Target, Carrier domain-containing protein from Ereboglobus: MSPQQPDTNPSEKLSRYEPEVREAYARYCETGDVDAVQIVIIAMVREHLPKPSDAPITDEQKLVEDLGYDSLAVAEVVFAIEDTFGLRIETSEIMQISTVGSLKEFIAKKLGPKNE

Starting binder, a nanobody numbered sequentially along the chain: QVQLQESGGGLVQAGGSLRLSCAASGSTSNIDQMGWYRQAPGKEREFVATISRGGSTKYADSVKGRFTISRDNAKNTVYLQMNSLKPEDTAVYYCAVALLVDEEDKTYAVYWGQGTQVTVSS

Predicted structure:
Amino acid sequence: MSPQQPDTNPSEKLSRYEPEVREAYARYCETGDVDAVQIVIIAMVREHLPKPSDAPITDEQKLVEDLGYDSLAVAEVVFAIEDTFGLRIETSEIMQISTVGSLKEFIAKKLGPKNE
Amino acid sequence: QVQLQESGGGLVQAGGSLRLSCAASGSTSNIDQMGWYRQAPGKEREFVATISRGGSTKYADSVKGRFTISRDNAKNTVYLQMNSLKPEDTAVYYCAVALLVDEEDKTYAVYWGQGTQVTVSS
Repeated sequence: MSPQQPDTNPSEKLSRYEPEVREAYARYCETGDVDAVQIVIIAMVREHLPKPSDAPITDEQKLVEDLGYDSLAVAEVVFAIEDTFGLRIETSEIMQISTVGSLKEFIAKKLGPKNE
Repeated sequence: QVQLQESGGGLVQAGGSLRLSCAASGSTSNIDQMGWYRQAPGKEREFVATISRGGSTKYADSVKGRFTISRDNAKNTVYLQMNSLKPEDTAVYYCAVALLVDEEDKTYAVYWGQGTQVTVSS
């Protein structure tokens, strides 16, 4: 039985991003380096800004009020993260994400299964 | 709360057109954005198009020029006109709405329809 081929390999998923971001994703895929995930998350938050900006993005910034996201754009960045990392995120969980920090925290929780 | 009813899906030949509709009912006064997402078998759900209360639109690159999103605020209904359909557009299409739940923190509940199947045959 021939399995369906994946649509893209990991490097193609992030082809529009800078090499630094693609390298971070590769490190996560190869070693489980969760700190590298934060680099990818910040890049995705920047990619979804309504106006392109190189200004620093900090954990305290609110996606809507400070970064200018519209109301569905939060869900869109969450879906991009789901696609990239193979996660499933429920509507009730999206409602809890208002800041860059809460997004990072939430994703880290999803990717870090319990060791205990 | 908000209930969403999608319609307009079906089977169509490549190059054809379909128009999807999604009517929101219930507590609809705080609906902000409405949009369409899709999920093909074995793939992740992906963004297709969104439209703001004021009519501002956004599209995935893969559908620009072929799909048009619109909304009727009086009917709380969002539409997706899909032209020049390709087999790659085959997916379950989901309607989504963002309902403002906390004005102070600008947080939203996102409600999803149950999906409507679009199948594009070659």

The structures and the outcomes below are all computed: each complex is predicted and then judged at its binding interface, and nothing is measured.

## Candidate 1: Asp32 to Tyr, Tyr108 to Phe

The first candidate carries two mutations. Asp32, in CDR1 of the binder, hydrogen bonds to the target's Ser71 and packs against it. Tyr108, in CDR3, packs against the same serine, which lies on a target helix.

Against the target, Asp32 to Tyr with Tyr108 to Phe makes for a worse binder, according to the prediction. The parent sequence stays as it is. The model finds no reliable placement for either new side chain, so there are no new contacts to read. One plausible reason is size: tyrosine is much bulkier than the aspartate that sits close to Ser71. The two mutations come together, so the blame cannot be divided.

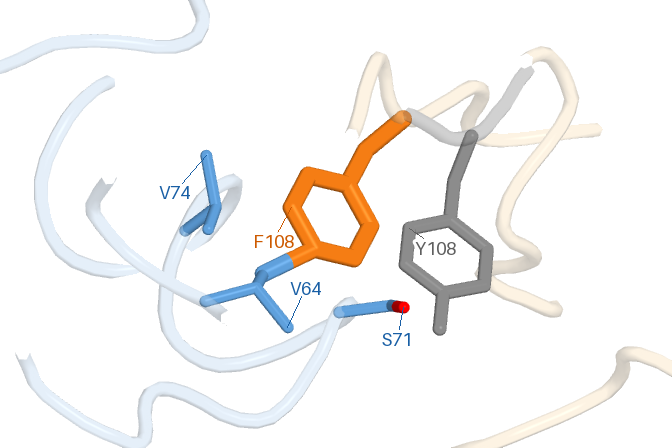
Close-up of Tyr108 to Phe with target residues Val64, Ser71 and Val74; the old side chain is gray, the new one orange and the target's residues blue. Each close-up shows one of several predicted models, with close polar atoms joined by dashes; the discussion ignores those that don't recur across predictions.

## Candidate 2: Ala96 to Gly, Tyr108 to Gly

Both mutations are in CDR3. Ala96 makes only marginal contact with the target's Leu72, while Tyr108 packs against Ser71.

Relative to the parent sequence, Ala96 to Gly with Tyr108 to Gly is predicted to weaken the association with the target. The parent is kept. Neither glycine is placed with confidence. Glycine at 108 removes an entire aromatic side chain, and that loss of packing surface probably costs more than the small trim at 96, though the pair does not prove it.

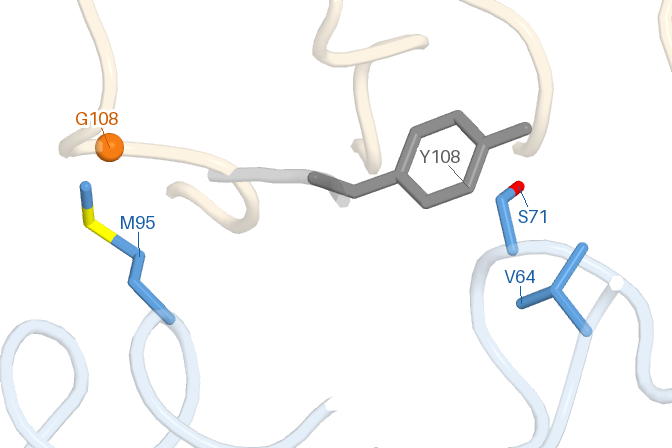
Close-up of Tyr108 to Gly, laid onto the earlier design's pose, with target residues Val64, Ser71 and Met95.

## Candidate 3: Arg53 to Asp, Val110 to Thr

Arg53, in CDR2, has no steady contact with the target. Val110, in CDR3, packs against Leu72 and Ala75 on the target's helix.

The modelled effect of Arg53 to Asp with Val110 to Thr on target engagement is an improvement over the parent sequence. Both mutations are carried forward. Asp53 still has no steady contact, so nothing visible explains its part. Thr110 keeps its packing on Ala75 but loses Leu72, while its backbone now hydrogen bonds to the target's Thr91. That new bond may contribute to the gain, but the contacts do not settle the matter.

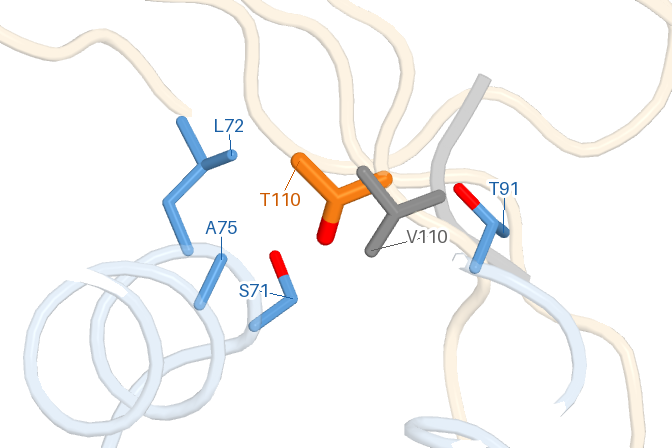
Close-up of Val110 to Thr with target residues Ser71, Leu72, Ala75 and Thr91.

## Candidate 4: Lys106 to Gly

This is a single mutation in CDR3. In the parent sequence, the long side chain of Lys106 packs against the target's Val64 and Glu65.

Against the target, Lys106 to Gly makes for a much worse binder in the prediction, and the parent sequence is retained. No trustworthy placement emerges for Gly106. The mutation removes a charged side chain and also loosens the backbone, since glycine is the most flexible residue. With no dependable contacts to compare, the model does not show which change matters.

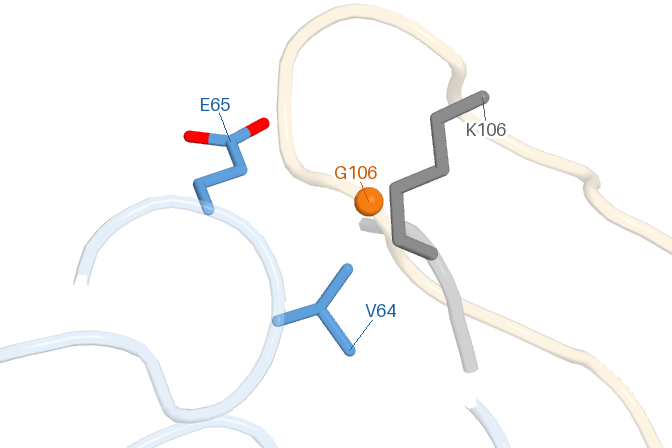
Close-up of Lys106 to Gly with target residues Val64 and Glu65.

## Candidate 5: Gly35 to Asn, Lys58 to Ala

Gly35, in CDR1, lies at the edge of contact with the target's Leu72. Lys58, in CDR2, forms a salt bridge with Asp70, pairing a positive binder side chain with a negative target one.

Relative to the parent sequence, Gly35 to Asn with Lys58 to Ala is expected to weaken the association with the target severely. The parent stands. Neither new residue has a dependable position. Alanine carries no charge and cannot replace the salt bridge, which is a likely part of the cost. The asparagine adds bulk at 35 in the same step, so its share remains unknown.

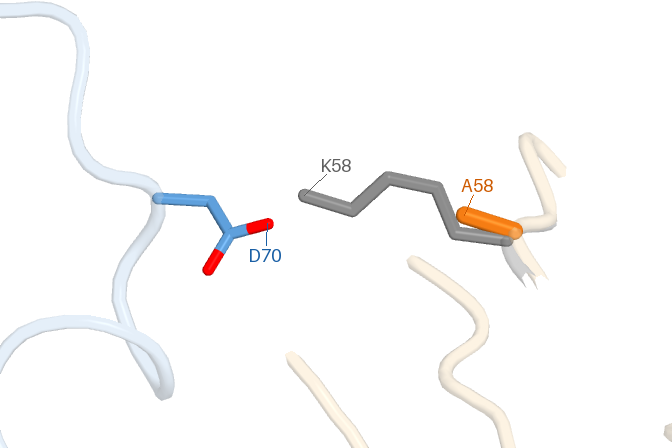
Close-up of Lys58 to Ala, laid onto the earlier design's pose, with target residue Asp70.

## Candidate 6: Asp32 to Glu

Position 32 is now tested alone. Asp32 still hydrogen bonds to the target's Ser71 and packs against it. Glutamate has the same charge and one more carbon in its side chain.

The computed effect of Asp32 to Glu on target engagement is a large reduction relative to the parent sequence, which therefore remains in place. Glu32 has no confident position, so its contacts cannot be compared. Since the charge is unchanged, the extra length is the likelier problem: this spot seems to have little room for a longer side chain.

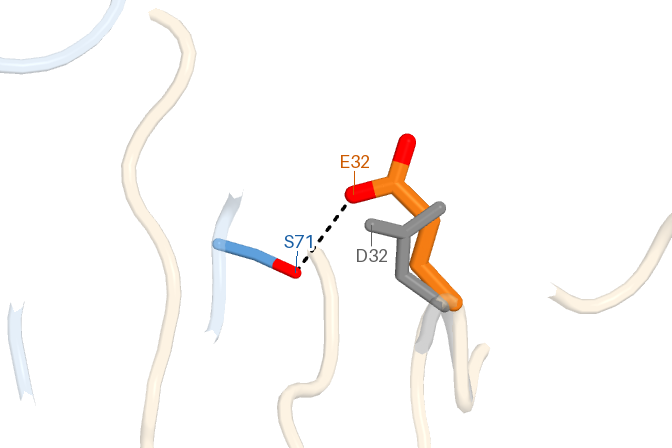
Close-up of Asp32 to Glu with target residue Ser71.

## Candidate 7: Gln33 to Glu, Thr110 to Phe

Gln33, in CDR1, is heavily engaged. Its side chain hydrogen bonds to Asp70, to Ser71 and to the backbone of Ser71 and Leu72, and it packs against Asp70 and Leu72. Thr110 packs against Ala75, with its backbone bonded to Thr91.

Against the target, Gln33 to Glu with Thr110 to Phe makes for a better binder, as modelled. Both mutations enter the parent sequence. Glu33 keeps its hydrogen bonds to Ser71 and to the backbone of Ser71 and Leu72, but now places a negative charge near the negative Asp70. Phe110 keeps the backbone bond to Thr91 and packs against Ser71, Leu72, Val74, Ala75 and Ile94. Elsewhere, the side chain of Thr107 gains a hydrogen bond to the backbone of Met95, and Asp32 loses its packing on Ser71. The broad nonpolar surface of phenylalanine is a likely source of the gain, though the pair is not separated.

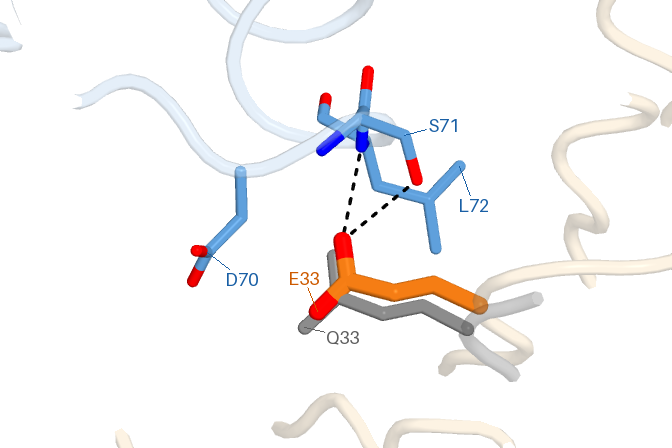
Close-up of Gln33 to Glu with target residues Asp70, Ser71 and Leu72.

## Candidate 8: Asp32 to Ser, Thr50 to Leu

Asp32 still hydrogen bonds to the target's Ser71. Thr50, in CDR2, packs against Leu72.

Relative to the parent sequence, Asp32 to Ser with Thr50 to Leu is predicted to weaken the association with the target by a wide margin. The parent is unchanged. Ser32 only grazes Ser71 and no longer bonds to it, while Leu50 still packs against Leu72. The whole pose shifts: Glu33 loses its packing on Asp70 and its bond to the backbone of Ser71, and Tyr37 loses its hydrogen bond to Glu76. This loss of polar contacts fits the poor result, but does not show which mutation triggers it.

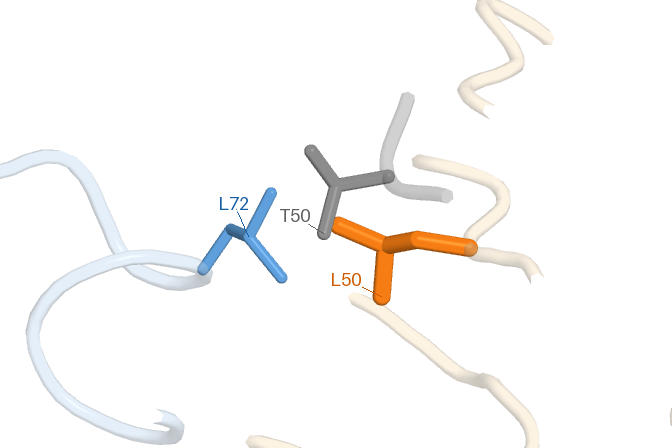
Close-up of Thr50 to Leu with target residue Leu72.

## Candidate 9: Thr107 to Ile

This single mutation is in CDR3. The side chain of Thr107 hydrogen bonds to the backbone of the target's Met95, on a strand, and packs against Ser98.

The modelled effect of Thr107 to Ile on target engagement is a steep reduction relative to the parent sequence, which is kept. Ile107 is not placed reliably. Isoleucine is similar in shape to threonine but has no hydroxyl group, so its side chain cannot hydrogen bond. That is the simplest explanation for the drop.

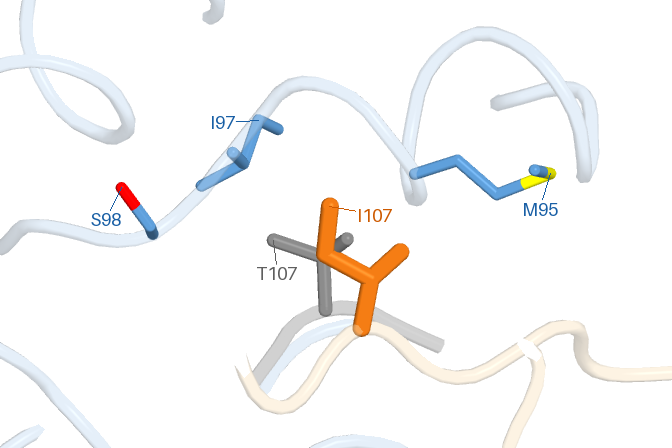
Close-up of Thr107 to Ile with target residues Met95, Ile97 and Ser98.

## Candidate 10: Glu33 to Ile, Asp105 to Ala

Glu33 bonds to Ser71 and to the backbone of Ser71 and Leu72, and packs against Asp70 and Leu72, despite its like charge near Asp70. Asp105, in CDR3, has only loose contact with Lys62, Glu65 and Ser98.

Against the target, Glu33 to Ile with Asp105 to Ala makes for a far worse binder, by the prediction. The parent sequence holds. Neither replacement has a credible placement. Isoleucine cannot make the hydrogen bonds that Glu33 supplies, which probably outweighs any relief from removing its charge. The alanine at 105 may also play a part.

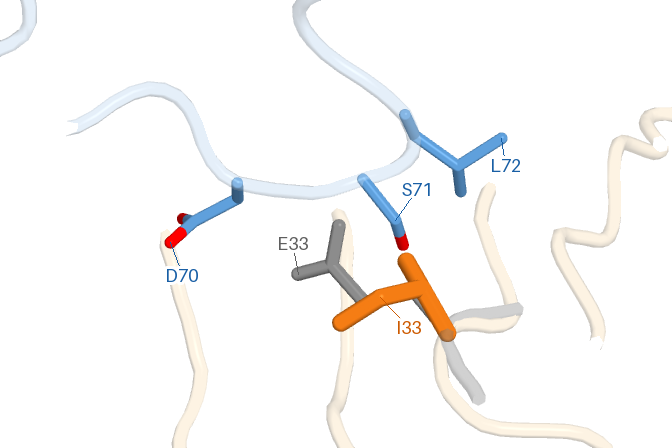
Close-up of Glu33 to Ile, laid onto the earlier design's pose, with target residues Asp70, Ser71 and Leu72.

## Candidate 11: Asp32 to Thr, Leu99 to Glu

Asp32 hydrogen bonds to the target's Ser71. Leu99, in CDR3, has no steady contact with the target.

Relative to the parent sequence, Asp32 to Thr with Leu99 to Glu is predicted to strengthen the association with the target. Both mutations are carried forward. Thr32 keeps the hydrogen bond to Ser71, and Glu99 still touches nothing steadily. Around them, Tyr37 now packs against Phe79, Glu44 packs against Asp83, and the backbone of Asp105 bonds to Ser98. In exchange, Glu33 loses its packing on Asp70, and Thr107 loses its bond to Met95 and its packing on Ser98. Threonine is short and can still hydrogen bond, which may be why it suits position 32. The contacts do not explain any effect of Glu99.

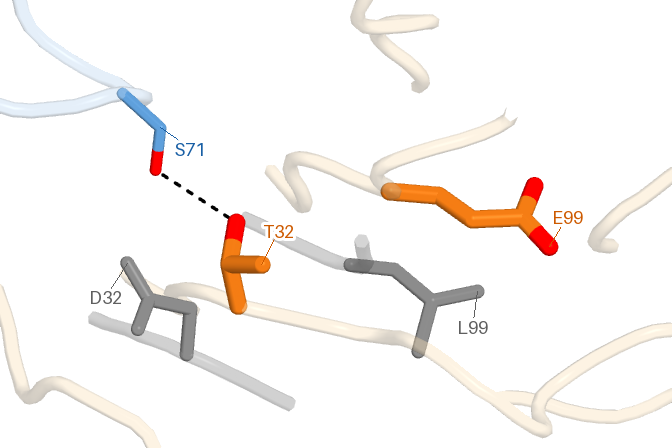
Close-up of Asp32 to Thr and Leu99 to Glu with target residue Ser71.

## Candidate 12: Glu33 to Arg, Glu104 to Tyr

Glu33 retains its hydrogen bonds to Ser71 and to the backbone of Ser71 and Leu72, and packs against Leu72. Glu104, in CDR3, just reaches Lys62.

The computed effect of Glu33 to Arg with Glu104 to Tyr on target engagement is a large reduction relative to the parent sequence, so the parent stays. Neither side chain settles into a believable position. Arginine would bring a positive charge towards Asp70, yet the prediction still falls. Its greater size may be the obstacle, although the tyrosine at 104 is an equally open suspect.

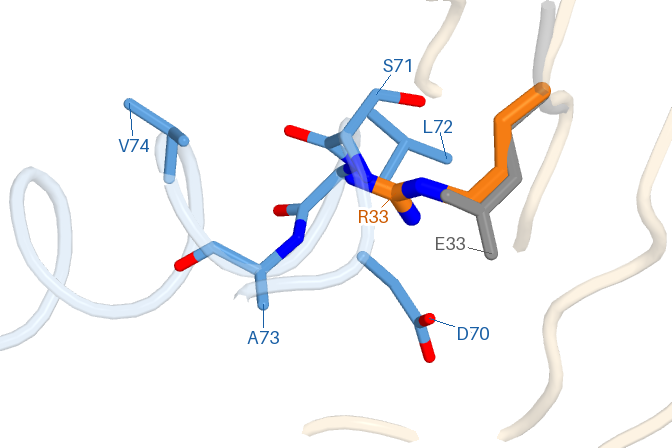
Close-up of Glu33 to Arg, laid onto the earlier design's pose, with target residues Asp70, Ser71, Leu72, Ala73 and Val74.

## Candidate 13: Glu33 to Leu, Ala109 to His

Glu33 has the same contacts as before. Ala109, in CDR3, lightly touches Met95 and Gln96 on the target's strand.

Against the target, Glu33 to Leu with Ala109 to His makes for a much worse binder, as predicted. The parent sequence remains. Both replacements lack a confident pose. Leucine, like isoleucine, offers no side-chain hydrogen bond at 33, a likely cost here, while histidine adds bulk at 109 and could also be at fault.

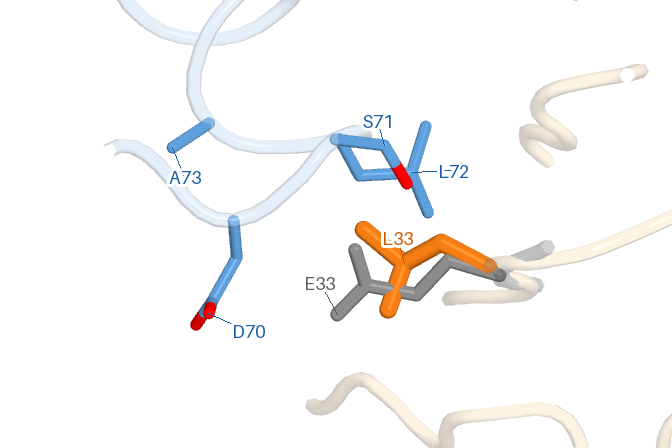
Close-up of Glu33 to Leu, laid onto the earlier design's pose, with target residues Asp70, Ser71, Leu72 and Ala73.

## Candidate 14: Gly35 to Arg, Phe110 to Ile

Gly35 sits at the margin of contact with Leu72. Phe110 packs against Leu72, Val74, Ala75 and Met95, and its backbone bonds to the backbone of Met95.

Relative to the parent sequence, Gly35 to Arg with Phe110 to Ile is expected to weaken the association with the target heavily. The parent is kept. No dependable contacts can be read for either residue. Isoleucine is nonpolar but smaller than phenylalanine and not aromatic, so it may fill the site less well. The large, charged arginine at 35 is an alternative cause.

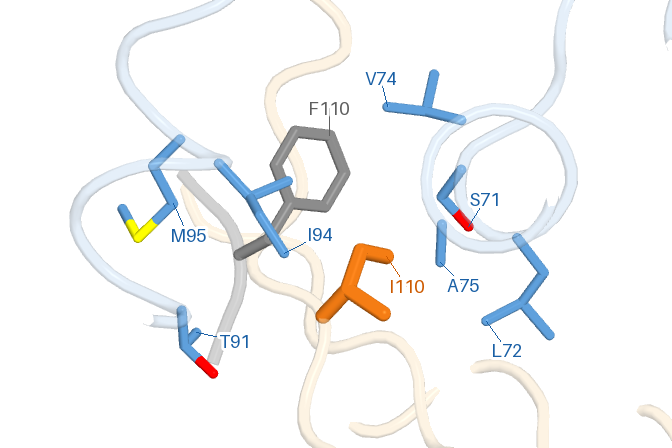
Close-up of Phe110 to Ile with target residues Ser71, Leu72, Val74, Ala75, Thr91, Ile94 and Met95.

## Candidate 15: Glu33 to Ile, Phe110 to Val

This candidate changes two well-engaged positions at once: Glu33, with its hydrogen bonds at Ser71 and Leu72, and Phe110, with its packing on Leu72, Val74, Ala75 and Met95.

The modelled effect of Glu33 to Ile with Phe110 to Val on target engagement is a severe reduction relative to the parent sequence, which stays in place. Neither residue is positioned with confidence. The pair gives up hydrogen-bonding ability at 33 and nonpolar surface at 110, and either loss could account for the result.

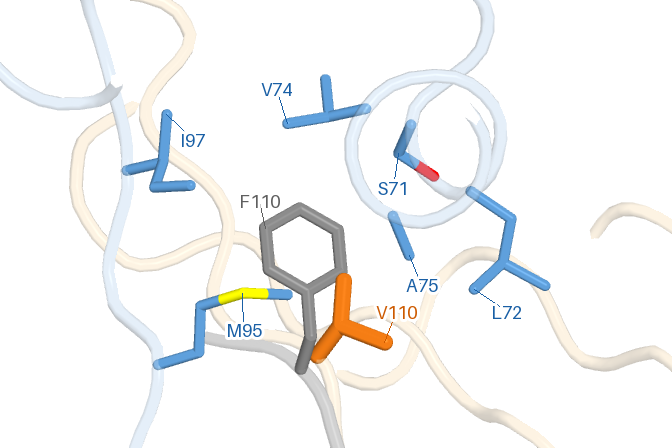
Close-up of Phe110 to Val, laid onto the earlier design's pose, with target residues Ser71, Leu72, Val74, Ala75, Met95 and Ile97.

## Candidate 16: Ala96 to Met, Phe110 to Trp

Ala96 is only marginally in contact with Leu72. Phe110 packs as before, and tryptophan would keep an aromatic ring there while adding size.

Against the target, Ala96 to Met with Phe110 to Trp makes for a far worse binder, according to the model. The parent sequence is retained. Neither new side chain has a reliable placement. Both mutations add bulk, so crowding is a reasonable suspicion, but the pair does not reveal where it would arise.

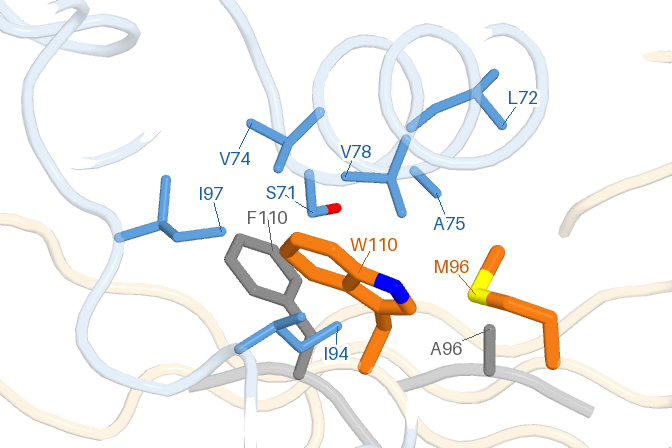
Close-up of Phe110 to Trp and Ala96 to Met with target residues Ser71, Leu72, Val74, Ala75, Val78, Ile94 and Ile97.

## Candidate 17: Lys106 to Gly

The mutation from candidate 4 returns on a changed parent sequence. Lys106 now packs against Lys62 and Glu65, rather than Val64 and Glu65, and its backbone bonds to Ser98.

Relative to the parent sequence, Lys106 to Gly is predicted to strengthen the association with the target this time, and it is carried forward. Gly106 keeps only light contact with Lys62, Glu65, Ile97 and Ser98. The backbone of Glu104 gains a hydrogen bond to Lys62, while Arg45 loses a salt bridge with Glu82 and Asp105 loses its backbone bond to Ser98. Removing a positive charge from beside Lys62 may help, and the earlier parent showed no such contact with Lys62.

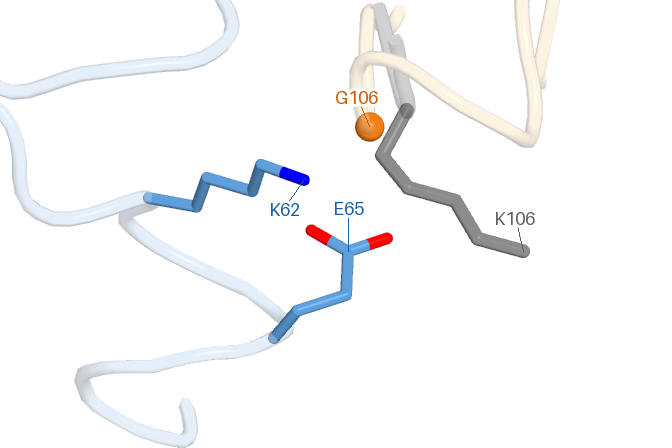
Close-up of Lys106 to Gly with target residues Lys62 and Glu65.

This last candidate is the overall best. It is predicted to be far better than the starting binder, with moderate confidence in its interface. Its sequence: QVQLQESGGGLVQAGGSLRLSCAASGSTSNITEMGWYRQAPGKEREFVATISDGGSTKYADSVKGRFTISRDNAKNTVYLQMNSLKPEDTAVYYCAVAELVDEEDGTYAFYWGQGTQVTVSS

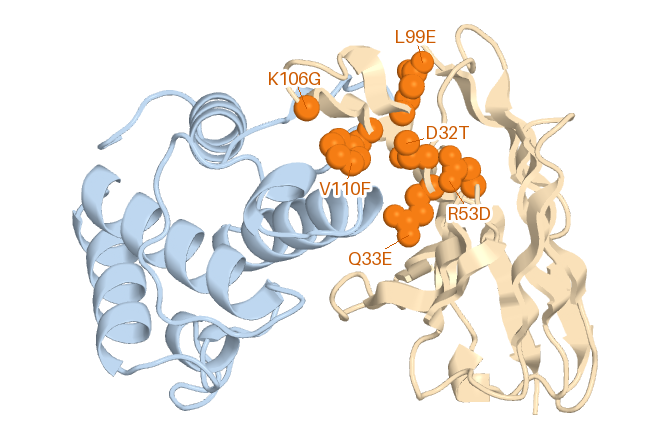
The whole final complex, with the target in pale blue, the binder in pale orange and the side chains that differ from the start as orange spheres.

## What this target wants from a binder

The predictions favor a binder that combines hydrogen bonds around Ser71 with nonpolar packing along the neighbouring helix and strand.

Position 32 favors a short side chain that can bond to Ser71. Threonine does well alongside Glu99, while lengthening aspartate to glutamate fails on its own. Serine also fails, but only together with Leu50, so being short and polar may not be enough.

Position 33 favors glutamate, which bonds to Ser71 and to the backbone of Ser71 and Leu72 despite the nearby Asp70. Isoleucine, leucine and arginine all do badly there, though always with a second mutation.

Position 110 favors phenylalanine, packed against Leu72, Val74, Ala75 and Met95. Isoleucine, valine and tryptophan all fare worse in its place, again in pairs. At 108, keep tyrosine, which in the final model also hydrogen bonds to Glu65. At 107, keep threonine: isoleucine alone is costly. At 58, a positive charge opposite Asp70 looks valuable, and at 35 the small glycine is the safer choice, though these two rest on paired tests.

Position 106 teaches caution. Glycine is harmful in one parent sequence and helpful in a later one, so a mutation's value depends on its surroundings, and a rejected one can merit another test.

Avoid greasy side chains where the binder supplies hydrogen bonds, and avoid added length or bulk at tight positions such as 32.